Nanobody design against a peptidase S24/S26A/S26B/S26C domain-containing protein

An aspartate stood out at this site, a negative charge on a strand beside a patch of nonpolar side chains. It belonged to the target, a peptidase S24/S26A/S26B/S26C domain-containing protein from Pseudomonadota, and the binder was a nanobody (VHH). Every structure and every effect on binding described here came from a model's predictions, not from measurement.

Target sequence: MTGNQEHAEIKSCAEAEPYALRVIGDSMAPEFLEGHILIVDPAMPPQHGAYVIIDYQGETTFRQFILENGRKFLKALNSAYPVVELVENYSMRGVVVQRASRRRKDHKHYY

Starting nanobody: EVQLVESGGGLVQAGGSLRLSCVASGITISNKFIAWYRQPPGNERDWVATIYKTLTVYADSVKGRFTVSRDNAKNTLYLQMNSLEPEDTATYYCWDSKNKIWGQGTLVTVSS

Residues are numbered sequentially along each chain, not by an antibody scheme. The aspartate was the target's Asp41, and the nonpolar patch included Pro18, Ile39 and Val97. The nanobody's CDR2 covered this area, while its framework met a basic stretch around the target's Arg102, Arg103 and Arg104. Each round changed the parent sequence, meaning the leading design at that point, and was compared with it.

Round 1. With K53N and L55V in CDR2, computed binding went down. The binder's Lys53 had formed a salt bridge with the target's Asp41, and Leu55 had rested against the target's Pro18, Tyr19 and Ile39. The variant could not be placed reliably. Asparagine lacks the charge and valine has less reach, so either change could have been responsible.

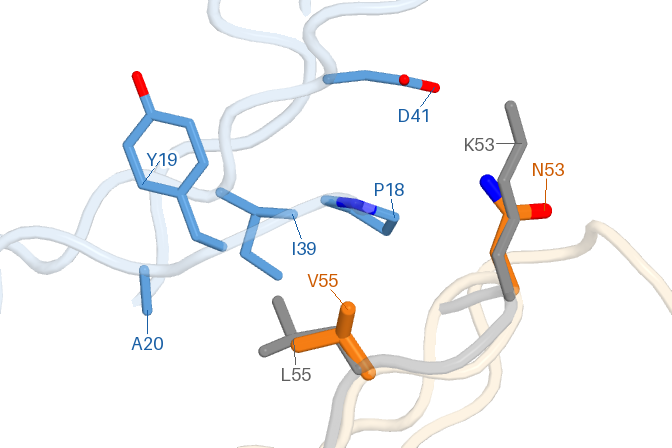
K53N and L55V overlaid on the parent's pose, with old side chains gray, new ones orange, and target residues including Pro18, Ile39 and Asp41 blue. Dashes in these pictures mark polar contacts in a single prediction; only those that persist from model to model count as bonds in the text.

Round 2. Y52H, also in CDR2, was computed to be unfavorable. The binder's Tyr52 had lain against the target's Pro18 and Val97 while hydrogen bonding to Asp41. Histidine gave no dependable binding arrangement, perhaps because its smaller ring could not serve both purposes.

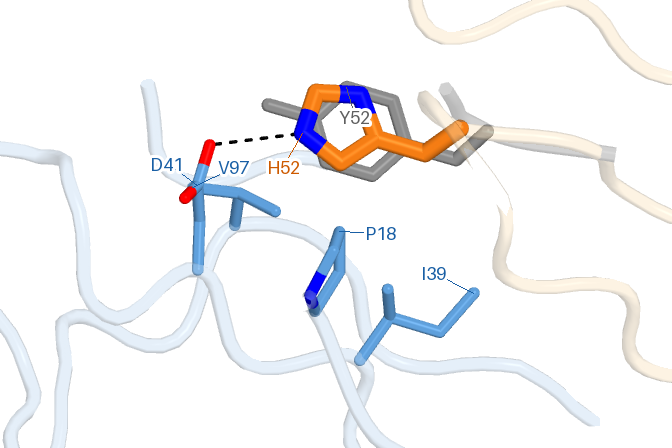
Y52H beside the target's Pro18, Ile39, Asp41 and Val97.

Round 3. The L55F variant was expected to be a weaker binder. Leucine had fitted against the target's Pro18, Tyr19 and Ile39, whereas phenylalanine left the placement uncertain. Both are hydrophobic, which suggested that shape mattered here.

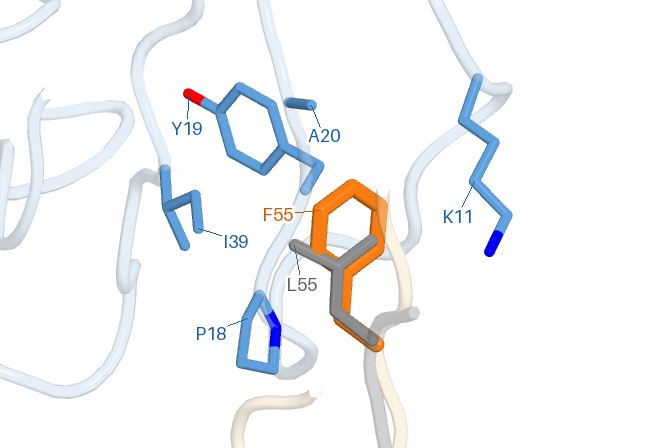
L55F near the target's Pro18, Tyr19, Ala20 and Ile39.

Round 4. Y52T lowered computed binding. The model found no convincing complex to replace the one in which tyrosine met the target's Pro18, Asp41 and Val97. Threonine retains a hydroxyl, but probably held it too close to the backbone to reach Asp41, and it has no ring to cover the nonpolar neighbors.

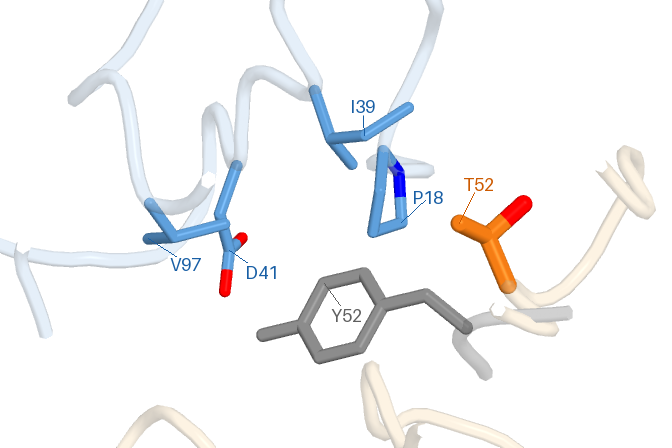
Y52T with the target's Pro18, Ile39, Asp41 and Val97.

Round 5. L55W was predicted to be unfavorable. Leucine's contacts with the target's Pro18, Tyr19 and Ile39 gave way to a poorly defined complex. Together with the phenylalanine result, this suggested little room for an aromatic ring. The starting design was still the parent sequence.

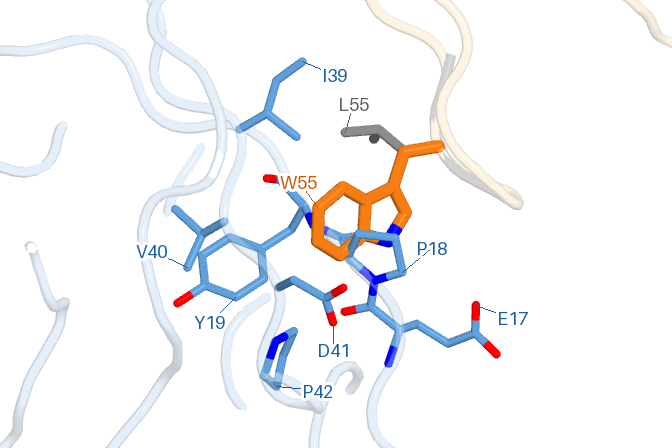
L55W superimposed on the parent's pose near the target's Pro18, Tyr19, Ile39 and Asp41.

Round 6. F33L, in CDR1, raised computed binding and became the parent sequence. Phenylalanine had touched the target's Ile39, Val97, Gln98 and His109; leucine kept only Gln98 in this model. The binder's Thr54 also lost its packing against the target's Glu17. These losses did not explain the gain, though a smaller side chain may have sat more comfortably.

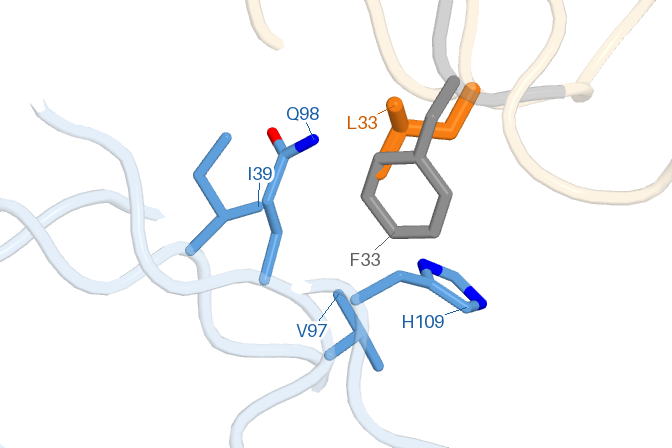
F33L among the target's Ile39, Val97, Gln98 and His109.

Round 7. Pairing T50R in CDR2 with S97I in CDR3 sent computed binding sharply down. The binder's Thr50 had hydrogen bonded to the target's Gln98, and its Ser97 had touched the target's His109. No trustworthy pose emerged for the variant. Arginine may have been too long or too positive near the target's basic stretch, but its effect could not be separated from the isoleucine's.

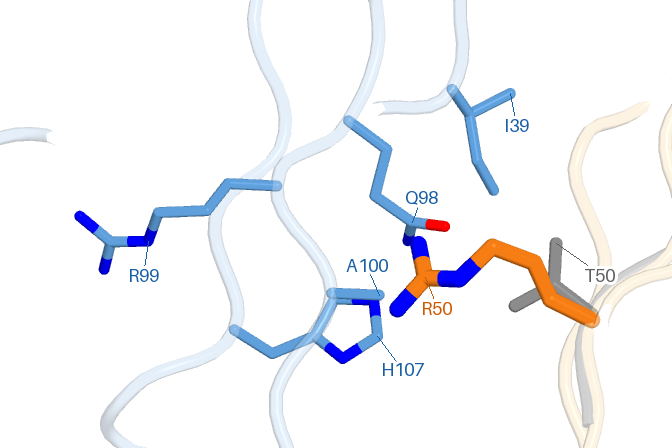
T50R overlaid on the parent's pose near the target's Ile39, Gln98, Arg99 and Ala100.

Round 8. S97E was expected to give a stronger binder and was carried forward. Where serine had touched the target's His109, glutamate lay along the target's Gln98 and hydrogen bonded to it. The longer side chain probably helped by bringing a good acceptor within reach of the glutamine amide.

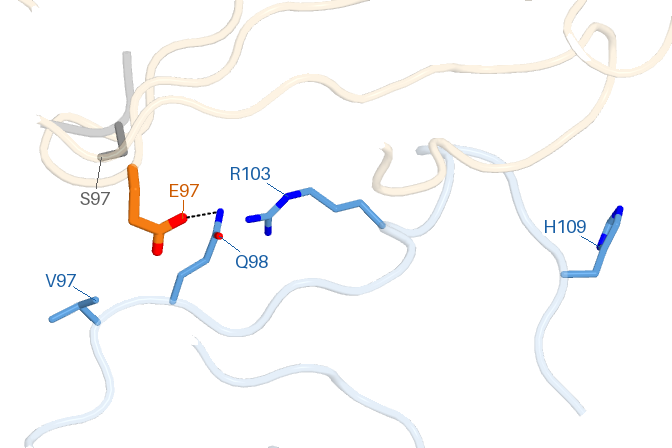
S97E with the target's Val97, Gln98, Arg103 and His109.

Round 9. Computed binding fell with L33M. In the current parent sequence, leucine touched the target's Val97 and Gln98; methionine kept both and reached His109. The binder's Thr50 gained contact with the target's Ile39, but its Glu97 no longer lay closely against the target's Gln98. That loss, or the cost of ordering a flexible methionine, may have outweighed the additions.

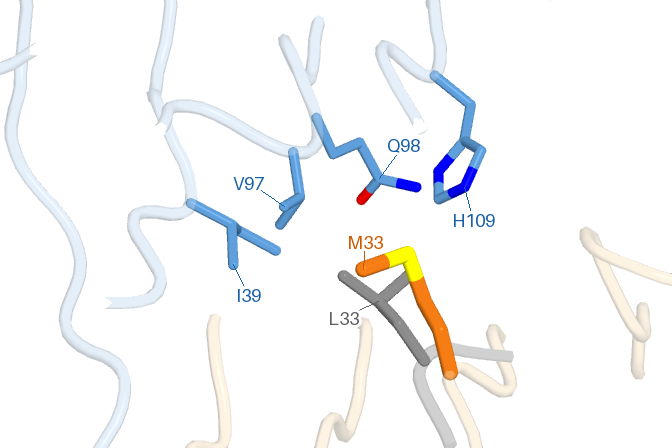
L33M beside the target's Ile39, Val97, Gln98 and His109.

Round 10. The L33I variant was predicted to bind more weakly. Isoleucine met the target's Val97 and Gln98 just as leucine had, so the contacts offered no explanation. Branching nearer the backbone may have made a poorer fit.

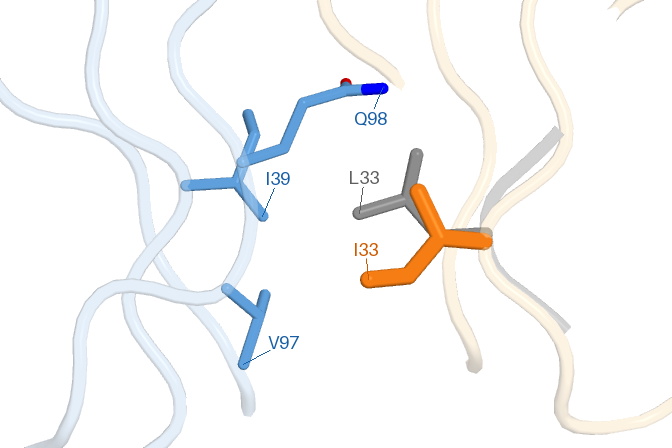
L33I next to the target's Ile39, Val97 and Gln98.

Round 11. L33F with L55I left computed binding about level, and the parent sequence was retained. Phenylalanine added the target's His109 and Tyr111 to leucine's contacts, while Ile55 kept the target's Pro18 and Tyr19 but lost Ile39. The nanobody moved, its Tyr37 gaining contact with the target's Arg104 and its Glu44 a salt bridge to Arg103. Its Thr50 and Glu97 lost their hydrogen bonds to the target's Gln98, so gains and losses may have cancelled.

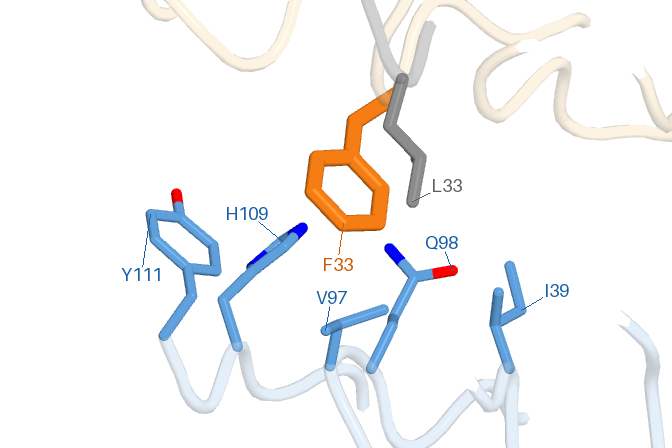
L33F with the target's Val97, Gln98, His109 and Tyr111.

Round 12. V57I, in CDR2, was computed to be unfavorable. Both side chains touched the target's Ala20 and Ile39, but the salt bridge from the binder's Asp60 to the target's Arg22 disappeared. The extra carbon found no new partner and may have nudged nearby residues out of place.

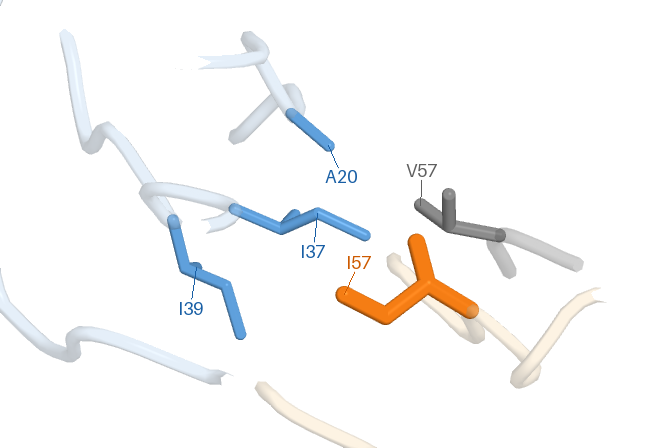
V57I facing the target's Ala20, Ile37 and Ile39.

Round 13. L33Q reduced computed binding. Glutamine exchanged leucine's packing against the target's Val97 and Gln98 for hydrogen bonds to Gln98 and His109. The binder settled differently, and its Thr50 and Glu97 both lost their bonds to the target's Gln98. The new polar contacts apparently came at the expense of existing ones.

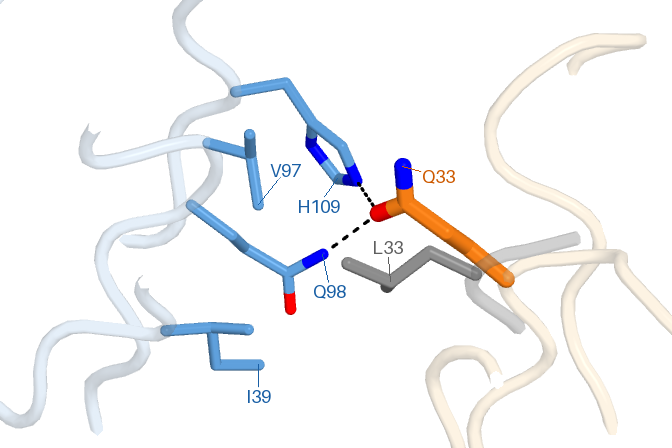
L33Q near the target's Val97, Gln98 and His109.

Round 14. T50L in CDR2 with W95R in CDR3 was expected to make a much stronger binder, and both changes entered the parent sequence. Leu50 traded threonine's hydrogen bond to the target's Gln98 for nonpolar contact with Ile39. Trp95 had only grazed that glutamine, and Arg95 had no persistent partner on the target. As the nanobody repositioned, its Leu33 moved from the target's Val97 to His109, and its Tyr37 met the target's Arg104 and hydrogen bonded to His107. Its Trp47 and Val57 eased away from the target's Ala100 and Ile39, respectively. Covering Ile39 with leucine and removing a bulky tryptophan were both plausible causes, but neither was tested alone.

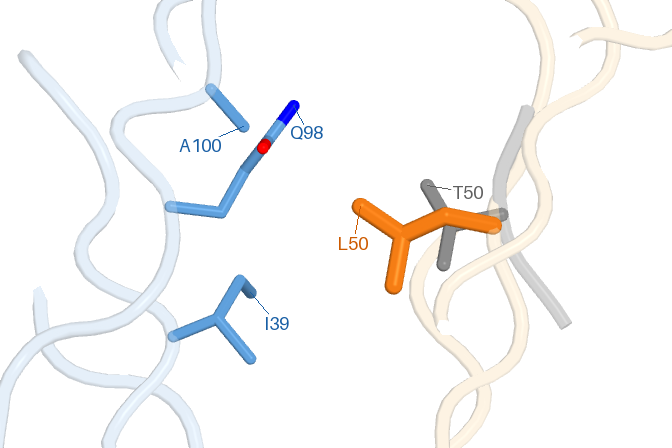
T50L beside the target's Ile39, Gln98 and Ala100.

Round 15. Y52R was computed to be strongly unfavorable. Tyrosine's contacts with the target's Pro18, Asp41 and Val97 were replaced by no well-defined arrangement. Arginine could in principle pair with Asp41, but the binder's Lys53 already did so, and the nonpolar neighbors probably suited a ring better.

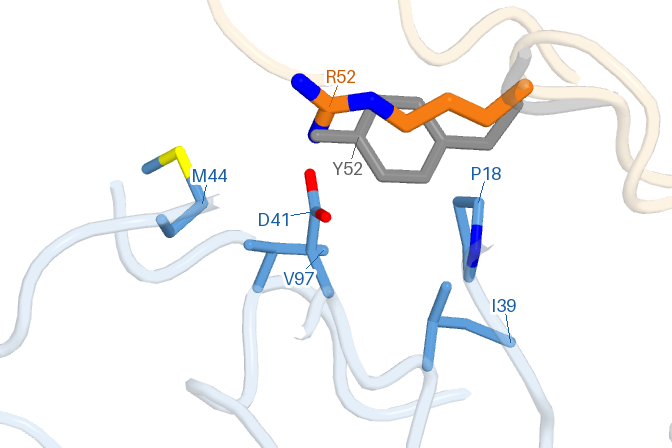
Y52R laid over the parent's pose near the target's Pro18, Asp41, Met44 and Val97.

Round 16. With V57M, computed binding dropped steeply. Valine now only brushed the target's Ala20 and Ile39, and methionine made fuller contact with both. However, the binder's Tyr37 lost its packing against the target's His107, its Glu44 the salt bridge to Lys105, and its Arg45 a backbone hydrogen bond to Arg104. As with isoleucine, added bulk here seemed to disturb framework contacts elsewhere.

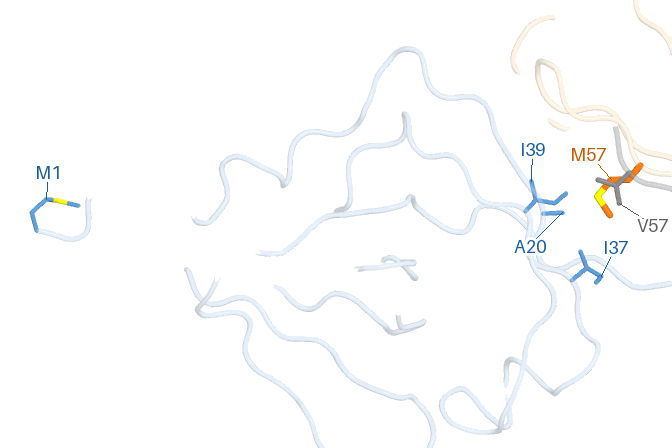
V57M near the target's Ala20, Ile37 and Ile39.

Round 17. The variant carrying L33I and Y52Q was expected to be a far weaker binder. Leu33 had touched the target's Gln98 and His109, and Tyr52 had bonded to its Asp41, but the variant could not be positioned with any certainty. Isoleucine at 33 and other replacements at 52 had already been unfavorable alone, so both changes may have contributed.

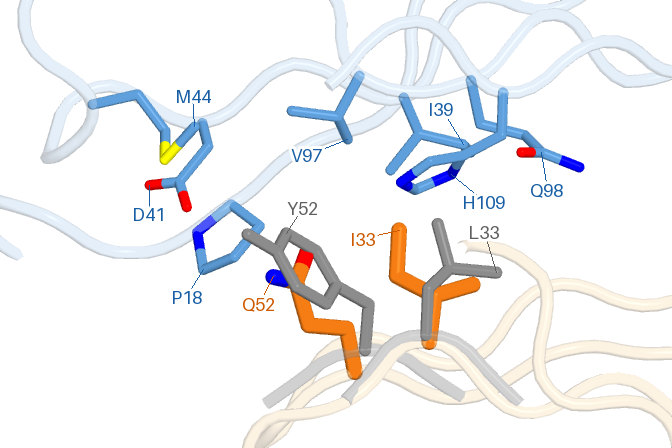
L33I and Y52Q overlaid on the parent's pose with the target's Pro18, Asp41, Val97, Gln98 and His109.

Round 18. L33R with L55I produced a large fall in computed binding. Arg33 gave up leucine's contact with the target's His109, touched Val97, and hydrogen bonded to Gln98 and the Tyr111 backbone. Ile55 exchanged the target's Ile39 for Ala20. The binder's Glu97 gained a bond to the target's His109, but its Glu44 and Asp46 lost salt bridges to the target's Lys105 and Arg102, and its Tyr37 lost packing against His107. Those framework losses may have dominated, though neither change could be singled out.

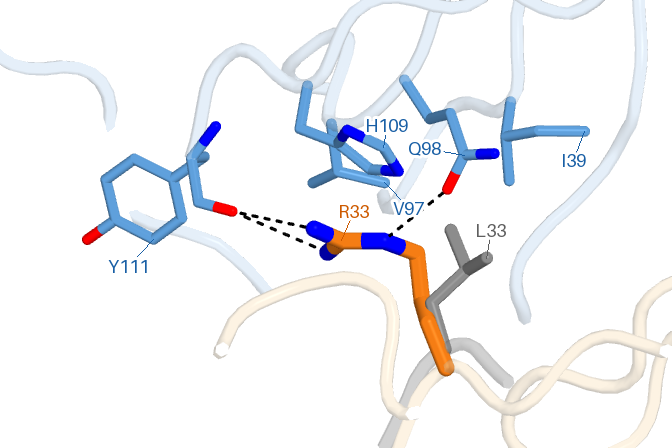
L33R among the target's Val97, Gln98, His109 and Tyr111.

Round 19. L33N together with K53P was predicted to be highly unfavorable. Leu33 had met the target's Gln98 and His109, and Lys53 its Pro18 and Asp41; the variant yielded no credible complex. Proline cannot form the salt bridge and might distort CDR2, while asparagine offers little nonpolar surface. Their separate effects remained unknown.

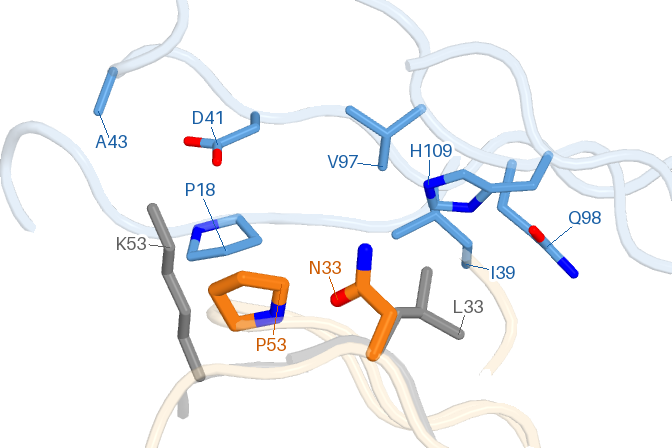
L33N and K53P superimposed on the parent's pose near the target's Pro18, Asp41, Gln98 and His109.

The best design was the one from round 14, carrying F33L, T50L, W95R and S97E. It had a confidently modelled interface and was expected to be a much stronger binder than the starting nanobody.

Final nanobody: EVQLVESGGGLVQAGGSLRLSCVASGITISNKLIAWYRQPPGNERDWVALIYKTLTVYADSVKGRFTVSRDNAKNTLYLQMNSLEPEDTATYYCRDEKNKIWGQGTLVTVSS

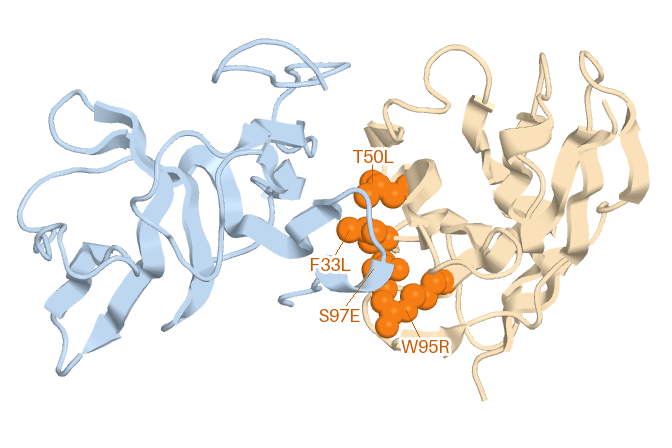
The whole final complex, with the target pale blue, the binder pale orange and side chains that differ from the start as orange spheres.

The predictions favored a binder that met the target's Asp41 with both Tyr52 and Lys53. Tyrosine combined a hydrogen bond with cover for the target's Pro18 and Val97, and no replacement matched it. Lysine supplied the opposite charge, although it was only ever changed alongside another residue.

For the nonpolar patch around the target's Ile39, the predictions favored moderate aliphatic side chains: Leu55, a small Val57, and Leu50, whose benefit was seen only together with Arg95. Near the target's Gln98 and His109, they favored leucine at binder position 33 and a hydrogen-bonding glutamate at 97.

The framework held the target's basic stretch in the final model. The binder's Glu44 paired with the target's Arg103 and Lys105, and its Asp46 with Arg102. The binder's Arg45 and Trp47 made backbone hydrogen bonds there, while its aromatic Tyr37, Trp47 and Trp102 lay against the target's Arg104 or His107. These positions were never varied, but losses among their contacts accompanied large predicted declines.

The predictions argued against replacing Tyr52 or Lys53, aromatic rings at 55, larger residues at 57, and isoleucine, methionine or polar residues at 33. They gave little reason to add a local contact if it cost the bonds to the target's Gln98 or the framework's hold on the basic stretch.